# Shaping a minibinder for a Bernardetia SnoaL-like protein

The target is a SnoaL-like domain-containing protein from Bernardetia, and the sequence here may cover just one of its domains.

Target sequence: MEESEKKSITDFSLLHKNKEQTIQKRIELLYNSMSFSEGVEPNWSSFYDCFTSSAQFINANLDAPMCLDVHTFAQVLQNQIKEHSIPQLFTQEVSHRTQIFGKIAQRFSVFANKIELDGEPTTQGINSIQLICAKGNWLIQSISWYNERTDDKIPTMFL

The site includes a helical stretch from Thr72 to His84, strand residues such as Met66, Asn113 and Thr123, and loop residues such as Pro87, Leu89 and Ile115. The binder has 82 residues and approaches it with helix 1, helix 2 and the loop that follows.

Starting binder: MSQVERFMERLRKKSEKFKDIRELYNSLVKSPSVSESERKELRRLFQKVLVEVFIFGGFGDEDDILELIERYKEKLLEIARR

Backbone model:
Amino acid sequence: MEESEKKSITDFSLLHKNKEQTIQKRIELLYNSMSFSEGVEPNWSSFYDCFTSSAQFINANLDAPMCLDVHTFAQVLQNQIKEHSIPQLFTQEVSHRTQIFGKIAQRFSVFANKIELDGEPTTQGINSIQLICAKGNWLIQSISWYNERTDDKIPTMFL
Amino acid sequence: MSQVERFMERLRKKSEKFKDIRELYNSLVKSPSVSESERKELRRLFQKVLVEVFIFGGFGDEDDILELIERYKEKLLEIARR
């Protein structure tokens, strides 16, 4: 293999690894910003920073999928937390499959919600996440989510 | 009616159907016949119900939610009958 070909392959691998790490940090920020404990609200400022200005959440559990902008999603979630006096909730990524090409990426992210960090998941589901790289930043353009149902379990291979 | 207003109305209707399990929980958790260990278990179970029904598990179809509510009612009673 020519020396210039080896350098090009190495540079491409490092670029891809850097994209993977940046996307990983973005998704960790997403889930951490939604998590909260007693007396502390979700970090909505950090949450909004994860998204493009036009980003949307799509609720795929409904027969007619519901599309919400990011601010509406956050307002609804915050209202439910307050209305039902939910003291804490921790959202964690269990596993993922991520595909990256150029300035677009998709992540099939298995999540779990827990009322105690060391406890069993209260809910599990999958976020189908579309990301774009804008001005060097990997940002979320959409999340289509689907919560696990009794008749629609997350396949073991994704866990 | 806007998409958000329809969504909030759906959540309100679920909250109304949830009232009987909330009343059951309040009665059990305040009962003097329930030990402190059982009281803690009831609180954790009810917080799980709130999350599963309203935050993430409750966006689905109504029949799934009603089944989930009935299952949790049975668990609450089971703890209190010990």
């Amino acid at each position: 293999m020519e020396e210039s070909e080896k350098k090009s392959i190495t540079d491409f691998s490092l670029l891809h690894k850097n994209k993977e790490q940046t996307i990983q940090k973005r998704i960790e920020l997403l889930y951490n910003s939604m998590s909260f404990s007693e007396g502390v609200e979700p970090n909505w400022s950090s949450f909004y920073d994860c998204f493009t200005s036009s980003a949307q959440f799509i609720n795929a559990n409904l027969d007619a999928p519901m599309c919400l902008d990011v601010h509406t999603f956050a307002q609804v979630l915050q209202n439910q937390i307050k209305e039902h006096s939910i003291p804490q909730l921790f959202t964690q990524e269990v596993s993922h499959r991520t595909q990256i090409f150029g300035k677009i990426a998709q992540r099939f992210s298995v999540f779990a919600n827990k009322i105690e960090l060391d406890g069993e998941p209260t809910t599990q589901g999958i976020n189908s996440i579309q990301l774009i790289c804008a001005k060097g930043n990997w940002l979320i353009q959409s999340i289509s989510w689907y919560n696990e149902r009794t008749d629609d379990k997350i396949p073991t291979m994704f866990l | 009616m806007s998409q958000v207003e329809r969504f909030m109305e759906r959540l309100r209707k679920k909250s109304e159907k949830f009232k009987d399990i909330r009343e059951l929980y309040n009665s059990l958790v305040k009962s003097p016949s329930v030990s402190e260990s059982e009281r803690k278990e009831l609180r954790r179970l009810f917080q799980k119900v709130l999350v599963e029904v309203f935050i993430f598990g409750g966006f689905g179809d109504e029949d799934d939610i009603l089944e989930l509510i009935e299952r949790y009612k049975e668990k609450l009673l089971e703890i209190a009958r010990r």

Every structure and every effect on binding described here comes from computation rather than experiment. Each mutant is made from the incumbent, the best design so far, and compared with it.

## Around target His84 and Met66

What does glutamate in place of Leu50, in binder helix 2, do?

Prediction: The change is expected to hurt. Leu50 only grazes target His84, yet the mutant has no reliable modelled pose. A charge may be poorly tolerated at this edge of the interface, though so light a contact explains little.

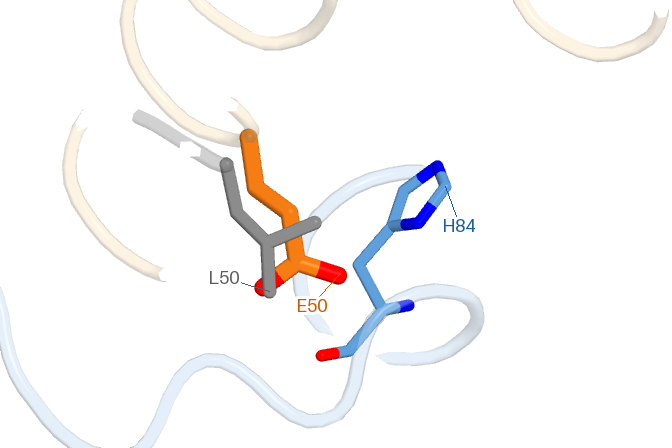
Glutamate in place of binder Leu50 near target His84, with the old side chain gray, the new one orange and target residues blue. In every panel, a dashed line is a polar contact in that particular model; the text goes by what most predictions agree on, which may be fewer bonds.

How does aspartate in place of Gln3, at the start of helix 1, fare?

Prediction: Predicted affinity increases, and this mutant becomes the incumbent. Asp3 keeps the packing on target Met66 and the hydrogen bond to the Cys67 backbone, but stops packing on Cys67. Binder Arg6 now reaches target Met66 and the Ala64 backbone, and binder Arg10 meets target Leu62. Perhaps the shorter side chain lets helix 1 settle better, outweighing the contacts lost with target Thr123 and Trp145.

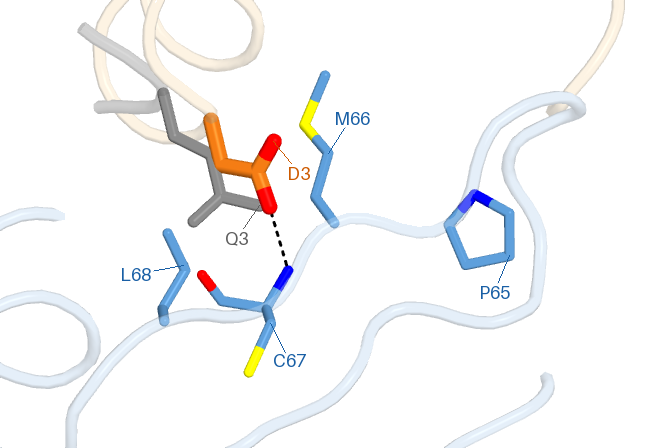
Aspartate in place of binder Gln3, beside target Pro65, Met66, Cys67 and Leu68.

What about threonine in place of Phe54, near the end of helix 2?

Prediction: This is computed to be unfavorable. Phe54 lies against target His84, whereas Thr54 rests on target Gln80. The binder shifts, finding some new contacts but losing the hydrogen bonds from its Asp3 and Arg6. The ring against His84 may help hold the whole binder in position.

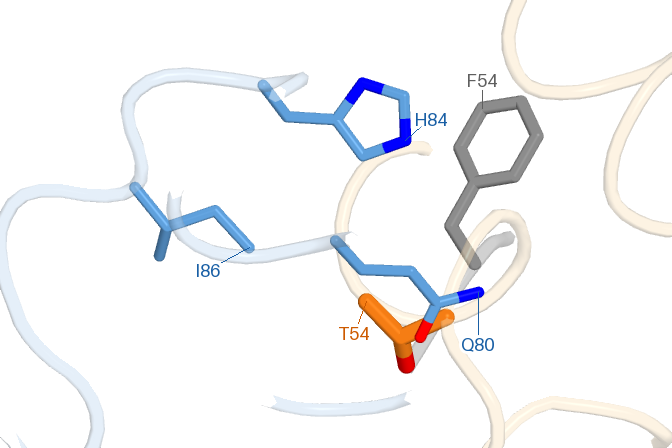
Threonine in place of binder Phe54, with target Gln80, His84 and Ile86.

## Helices 2 and 3

What happens with tyrosine in place of Val51 and threonine in place of Phe56, both in helix 2?

Prediction: The pair is predicted to weaken binding greatly, and no dependable pose emerges. In the incumbent, Val51 nestles among target Ile86, Leu89 and Thr122, while Phe56 touches a largely hydrophobic patch that includes target Phe73, Leu77 and Leu89. A bulky tyrosine could crowd the valine's niche, but this mutant cannot separate the two changes.

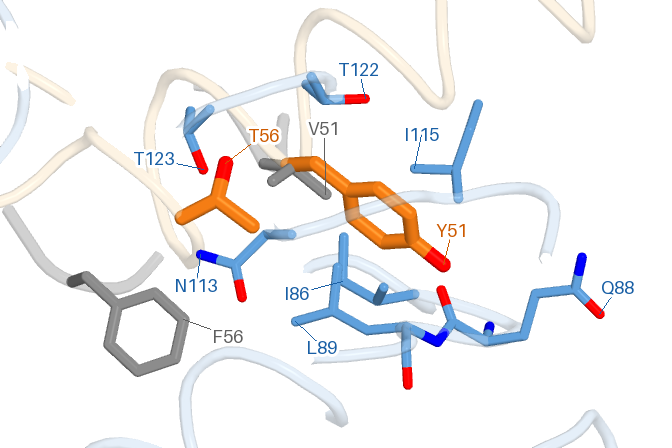
Tyrosine in place of binder Val51 and threonine in place of Phe56, overlaid on the incumbent's pose near target Ile86, Leu89, Asn113 and Thr122.

Does valine in place of Ile79, in helix 3, make a difference?

Prediction: It is expected to help, and it is carried forward. Neither side chain has a lasting contact with the target. Elsewhere, binder Ile55 gains target Ile81 and Leu89, while binder Val51 leaves target Thr122 and binder Phe56 loses a backbone hydrogen bond to target Trp145. Any benefit is presumably indirect, and the contacts do not settle its cause.

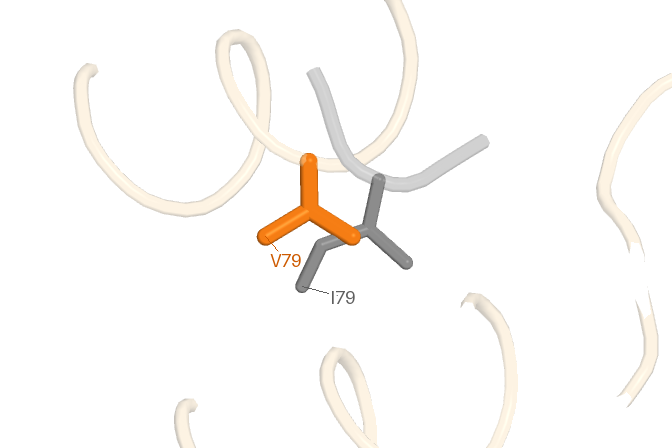
Valine in place of binder Ile79, with no target residue close enough to draw.

## Helix 1 and the middle of helix 2

How does helix 1 respond to asparagine in place of Arg6 and aspartate in place of Phe7?

Prediction: Predicted affinity decreases sharply, and the mutant cannot be placed with confidence. Arg6 had packed on target Ala64 and Met66 and hydrogen-bonded to the backbone of Ala64 and Pro65. Phe7 had covered target Met66, Leu68 and Val76. Asparagine may lack the necessary reach, and aspartate brings a charge to a greasy surface, so either or both could be responsible.

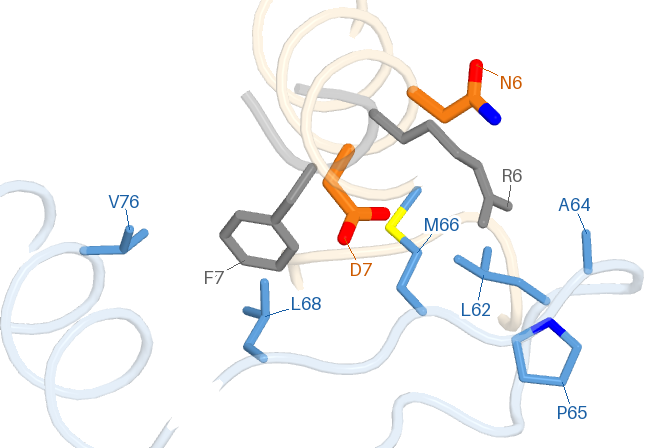
Asparagine in place of binder Arg6 and aspartate in place of Phe7, overlaid on the incumbent's pose near target Ala64, Pro65, Met66, Leu68 and Val76.

What comes of valine in place of Phe7, together with isoleucine in place of Gln47 in helix 2?

Prediction: The combination is computed to be favorable, and the new incumbent keeps both changes. Val7 touches the same target Met66, Leu68 and Val76, so a ring appears unnecessary there. Ile47 retains glutamine's contact with target Pro87 and adds Ile115, a plausible match of nonpolar surfaces. Binder Arg44 and Phe59 also gain packing, while binder Ile55 loses some. Neither change can be credited alone.

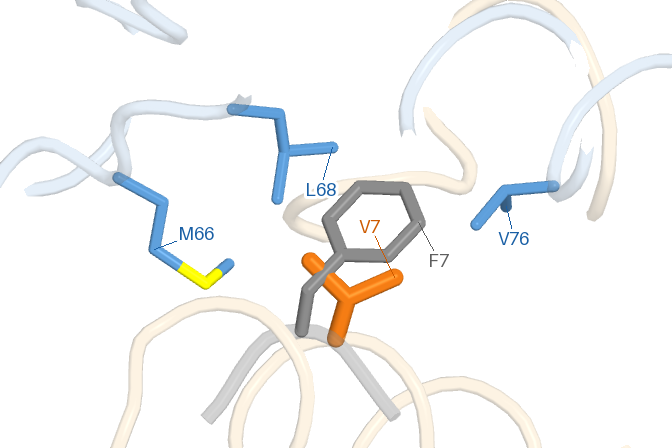
Valine in place of binder Phe7, against target Met66, Leu68 and Val76.

## The end of helix 2 and the adjoining loop

What is the effect of isoleucine in place of Phe54 with leucine in place of Phe56?

Prediction: Together they are expected to hurt badly. Ile54 still touches target His84 and adds Gln80. Leu56 only brushes target Asn147, giving up phenylalanine's backbone hydrogen bond to it and its packing on target Leu89, Asn113 and Thr123. Keeping both positions hydrophobic appears insufficient, although the loss cannot be divided between them.

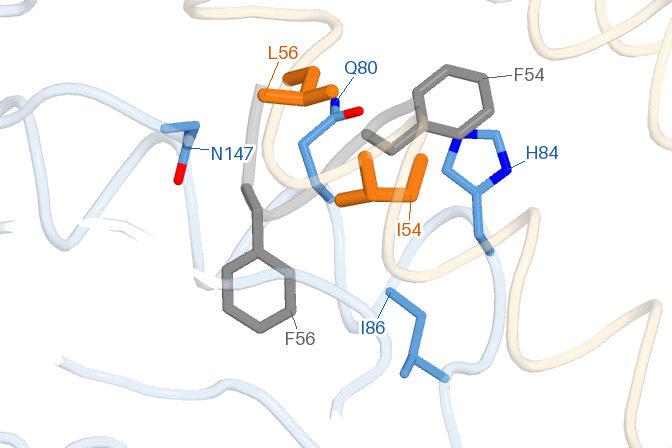
Isoleucine in place of binder Phe54 and leucine in place of Phe56, with the old binder overlaid on the new pose near target Gln80, His84, Ile86 and Asn147.

And tyrosine in place of Phe56?

Prediction: Predicted affinity is essentially unchanged, so the incumbent stays. Tyr56 reproduces the packing on target Leu89, Asn113 and Thr123 and the backbone hydrogen bond to Asn147. The added hydroxyl seems to fit without contributing much.

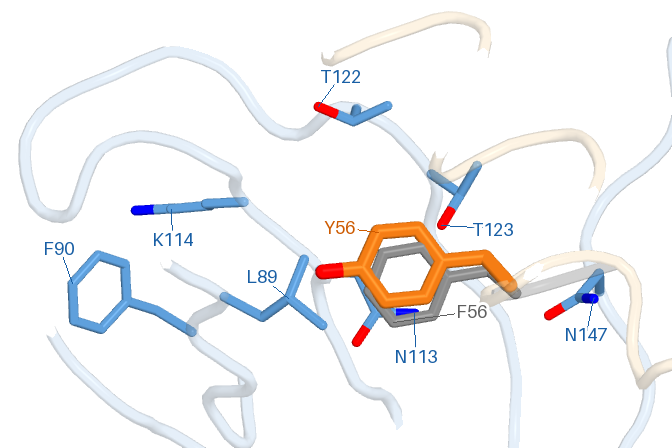
Tyrosine in place of binder Phe56, among target Leu89, Asn113, Thr123 and Asn147.

What does lysine in place of Asp63, in the binder's loop, do?

Prediction: The change is computed to be about neutral and is not kept. Neither residue steadily touches the target, which may be why reversing the charge matters so little. Binder Ile55 picks up some packing, while binder Arg44 and Phe59 shed some.

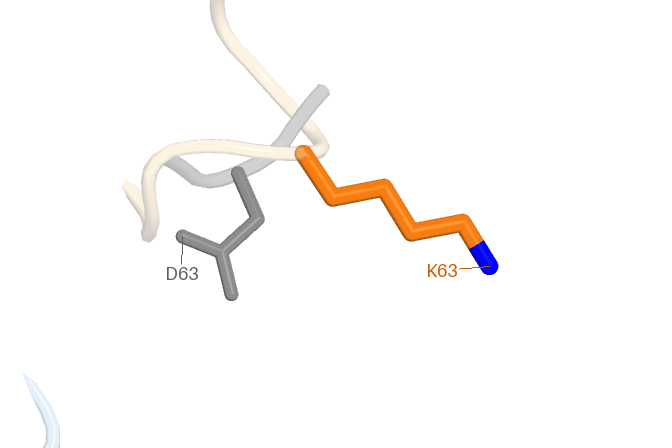
Lysine in place of binder Asp63, with no target residue within drawing range.

## Along helix 2 and its flanks

How does glutamine in place of Lys48, in helix 2, compare?

Prediction: It is expected neither to help nor to hurt, and Lys48 remains. Lysine lies against target Ile115 and Thr122, whereas glutamine keeps only Ile115. Binder Ile55 meanwhile gains target Ile81 and Ile86. The positive charge at position 48 appears dispensable.

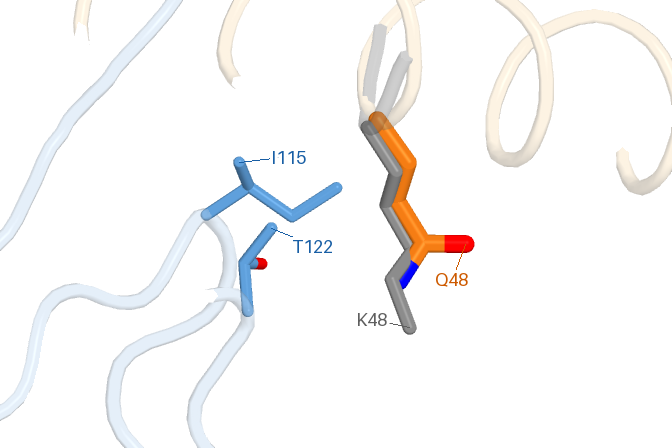
Glutamine in place of binder Lys48, beside target Ile115 and Thr122.

What follows from leucine in place of Phe54?

Prediction: This is predicted to weaken binding by a wide margin. Leu54 still meets target His84, but binder Asp3 and Arg6 lose their hydrogen bonds to the target backbone, as they do with threonine here. A new salt bridge from binder Arg44 to target Glu116 does not compensate. Every replacement tried at position 54 lacks a ring, which suggests that a flat aromatic face against the histidine matters.

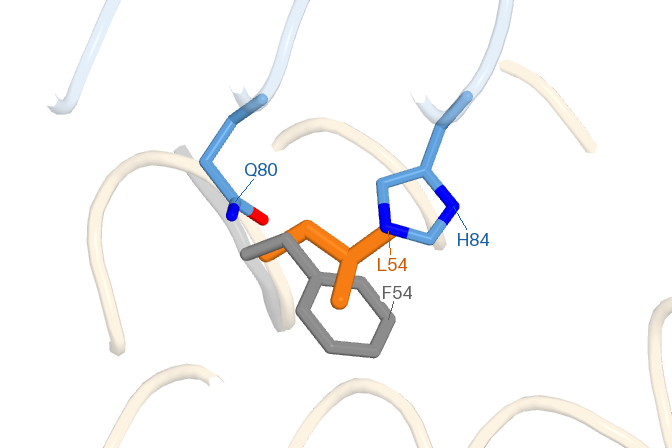
Leucine in place of binder Phe54, next to target Gln80 and His84.

Does glutamate in place of Asp61, in the binder's loop, alter anything?

Prediction: Predicted binding stays about level, and the change is dropped. Asp61 skims target Leu62. The longer glutamate hydrogen-bonds to the backbone of target Asp63 but also approaches that residue's negative charge, so attraction and repulsion may cancel. Binder Phe59 also loses its packing on the target helix.

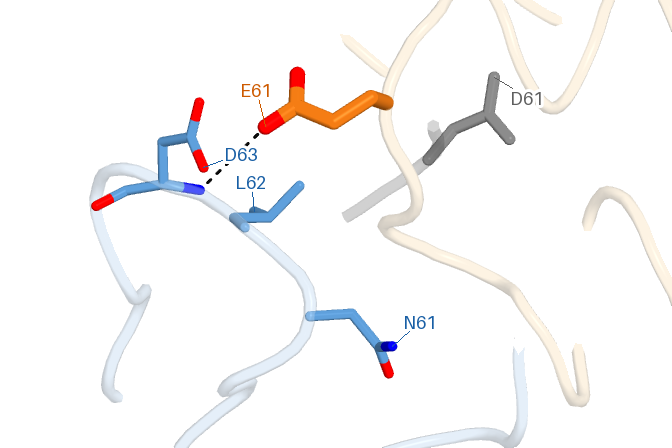
Glutamate in place of binder Asp61, near target Asn61, Leu62 and Asp63.

What about alanine in place of Arg43, in helix 2?

Prediction: Predicted affinity decreases, and Arg43 is retained. Neither residue has a persistent target contact, so the cause is unclear. Nearby, binder Arg44, Lys48 and Val51 let go of target Glu116, Ile115 and Ile86, respectively. Despite gains at binder Ile55 and Phe59, this may reflect a less well seated helix.

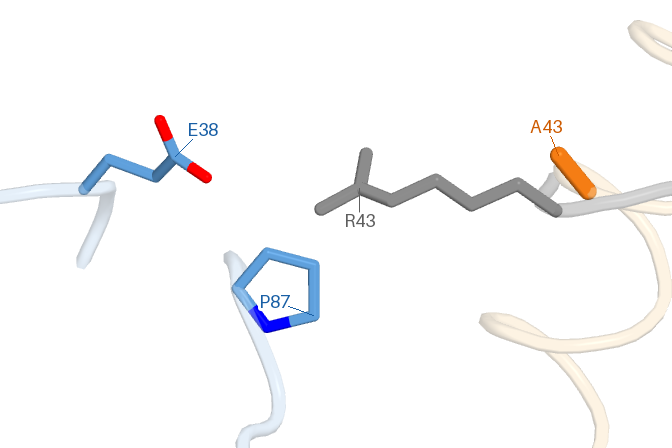
Alanine in place of binder Arg43, with target Glu38 and Pro87.

How does threonine in place of Phe56 fare on its own?

Prediction: It is computed to make little difference, and the incumbent stands. Thr56 loses target Leu89 but keeps Asn113, Thr123 and the backbone hydrogen bond to Asn147. A ring therefore seems optional here. This points toward Tyr51 as the trouble in the earlier pair, though that mutant came from a different incumbent.

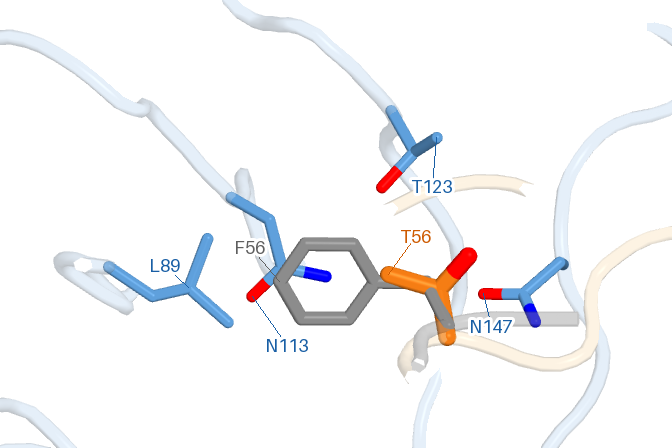
Threonine in place of binder Phe56, with target Leu89, Asn113, Thr123 and Asn147.

## The whole interface

The best design has aspartate in place of Gln3, valine in place of Phe7, isoleucine in place of Gln47 and valine in place of Ile79. It is predicted to bind far more strongly than the starting binder, with a confidently modelled interface.

Final binder: MSDVERVMERLRKKSEKFKDIRELYNSLVKSPSVSESERKELRRLFIKVLVEVFIFGGFGDEDDILELIERYKEKLLEVARR

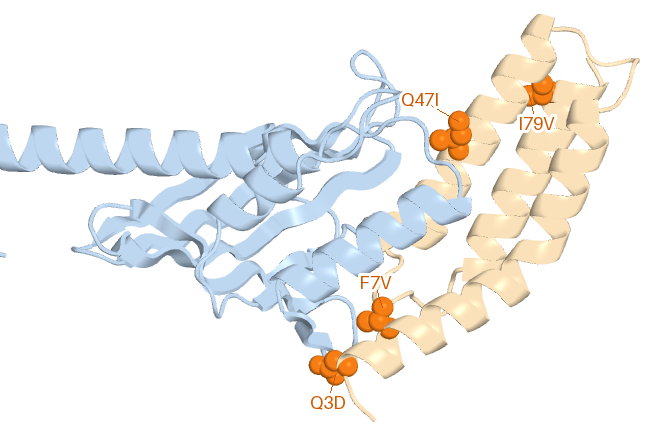
The final complex, with the target pale blue, the binder pale orange and the side chains that differ from the start shown as orange spheres.

On helix 1, the predictions favor aspartate at position 3 and the long Arg6, both hydrogen-bonding to the target backbone around Met66. Beside them, they favor a nonpolar residue at 7 against target Met66, Leu68 and Val76, where valine suffices.

On helix 2, they favor nonpolar Ile47, Leu50 and a compact Val51 against the target's Ile86, Pro87, Leu89 and Ile115 patch. The clearest preference is for the aromatic Phe54 against target His84. Position 56 accepts phenylalanine, tyrosine or threonine, each touching target Asn113 and Thr123 and preserving the backbone hydrogen bond to Asn147. Positions 48, 61 and 63 tolerate the polar swaps tried, while Arg43 and Val79 are preferred without any steady target contact.

The predictions argue against glutamate at 50, alanine at 43 and smaller, non-aromatic residues at 54. Tyrosine at 51, asparagine at 6, aspartate at 7 and leucine at 56 also call for caution, although each appears only alongside another change.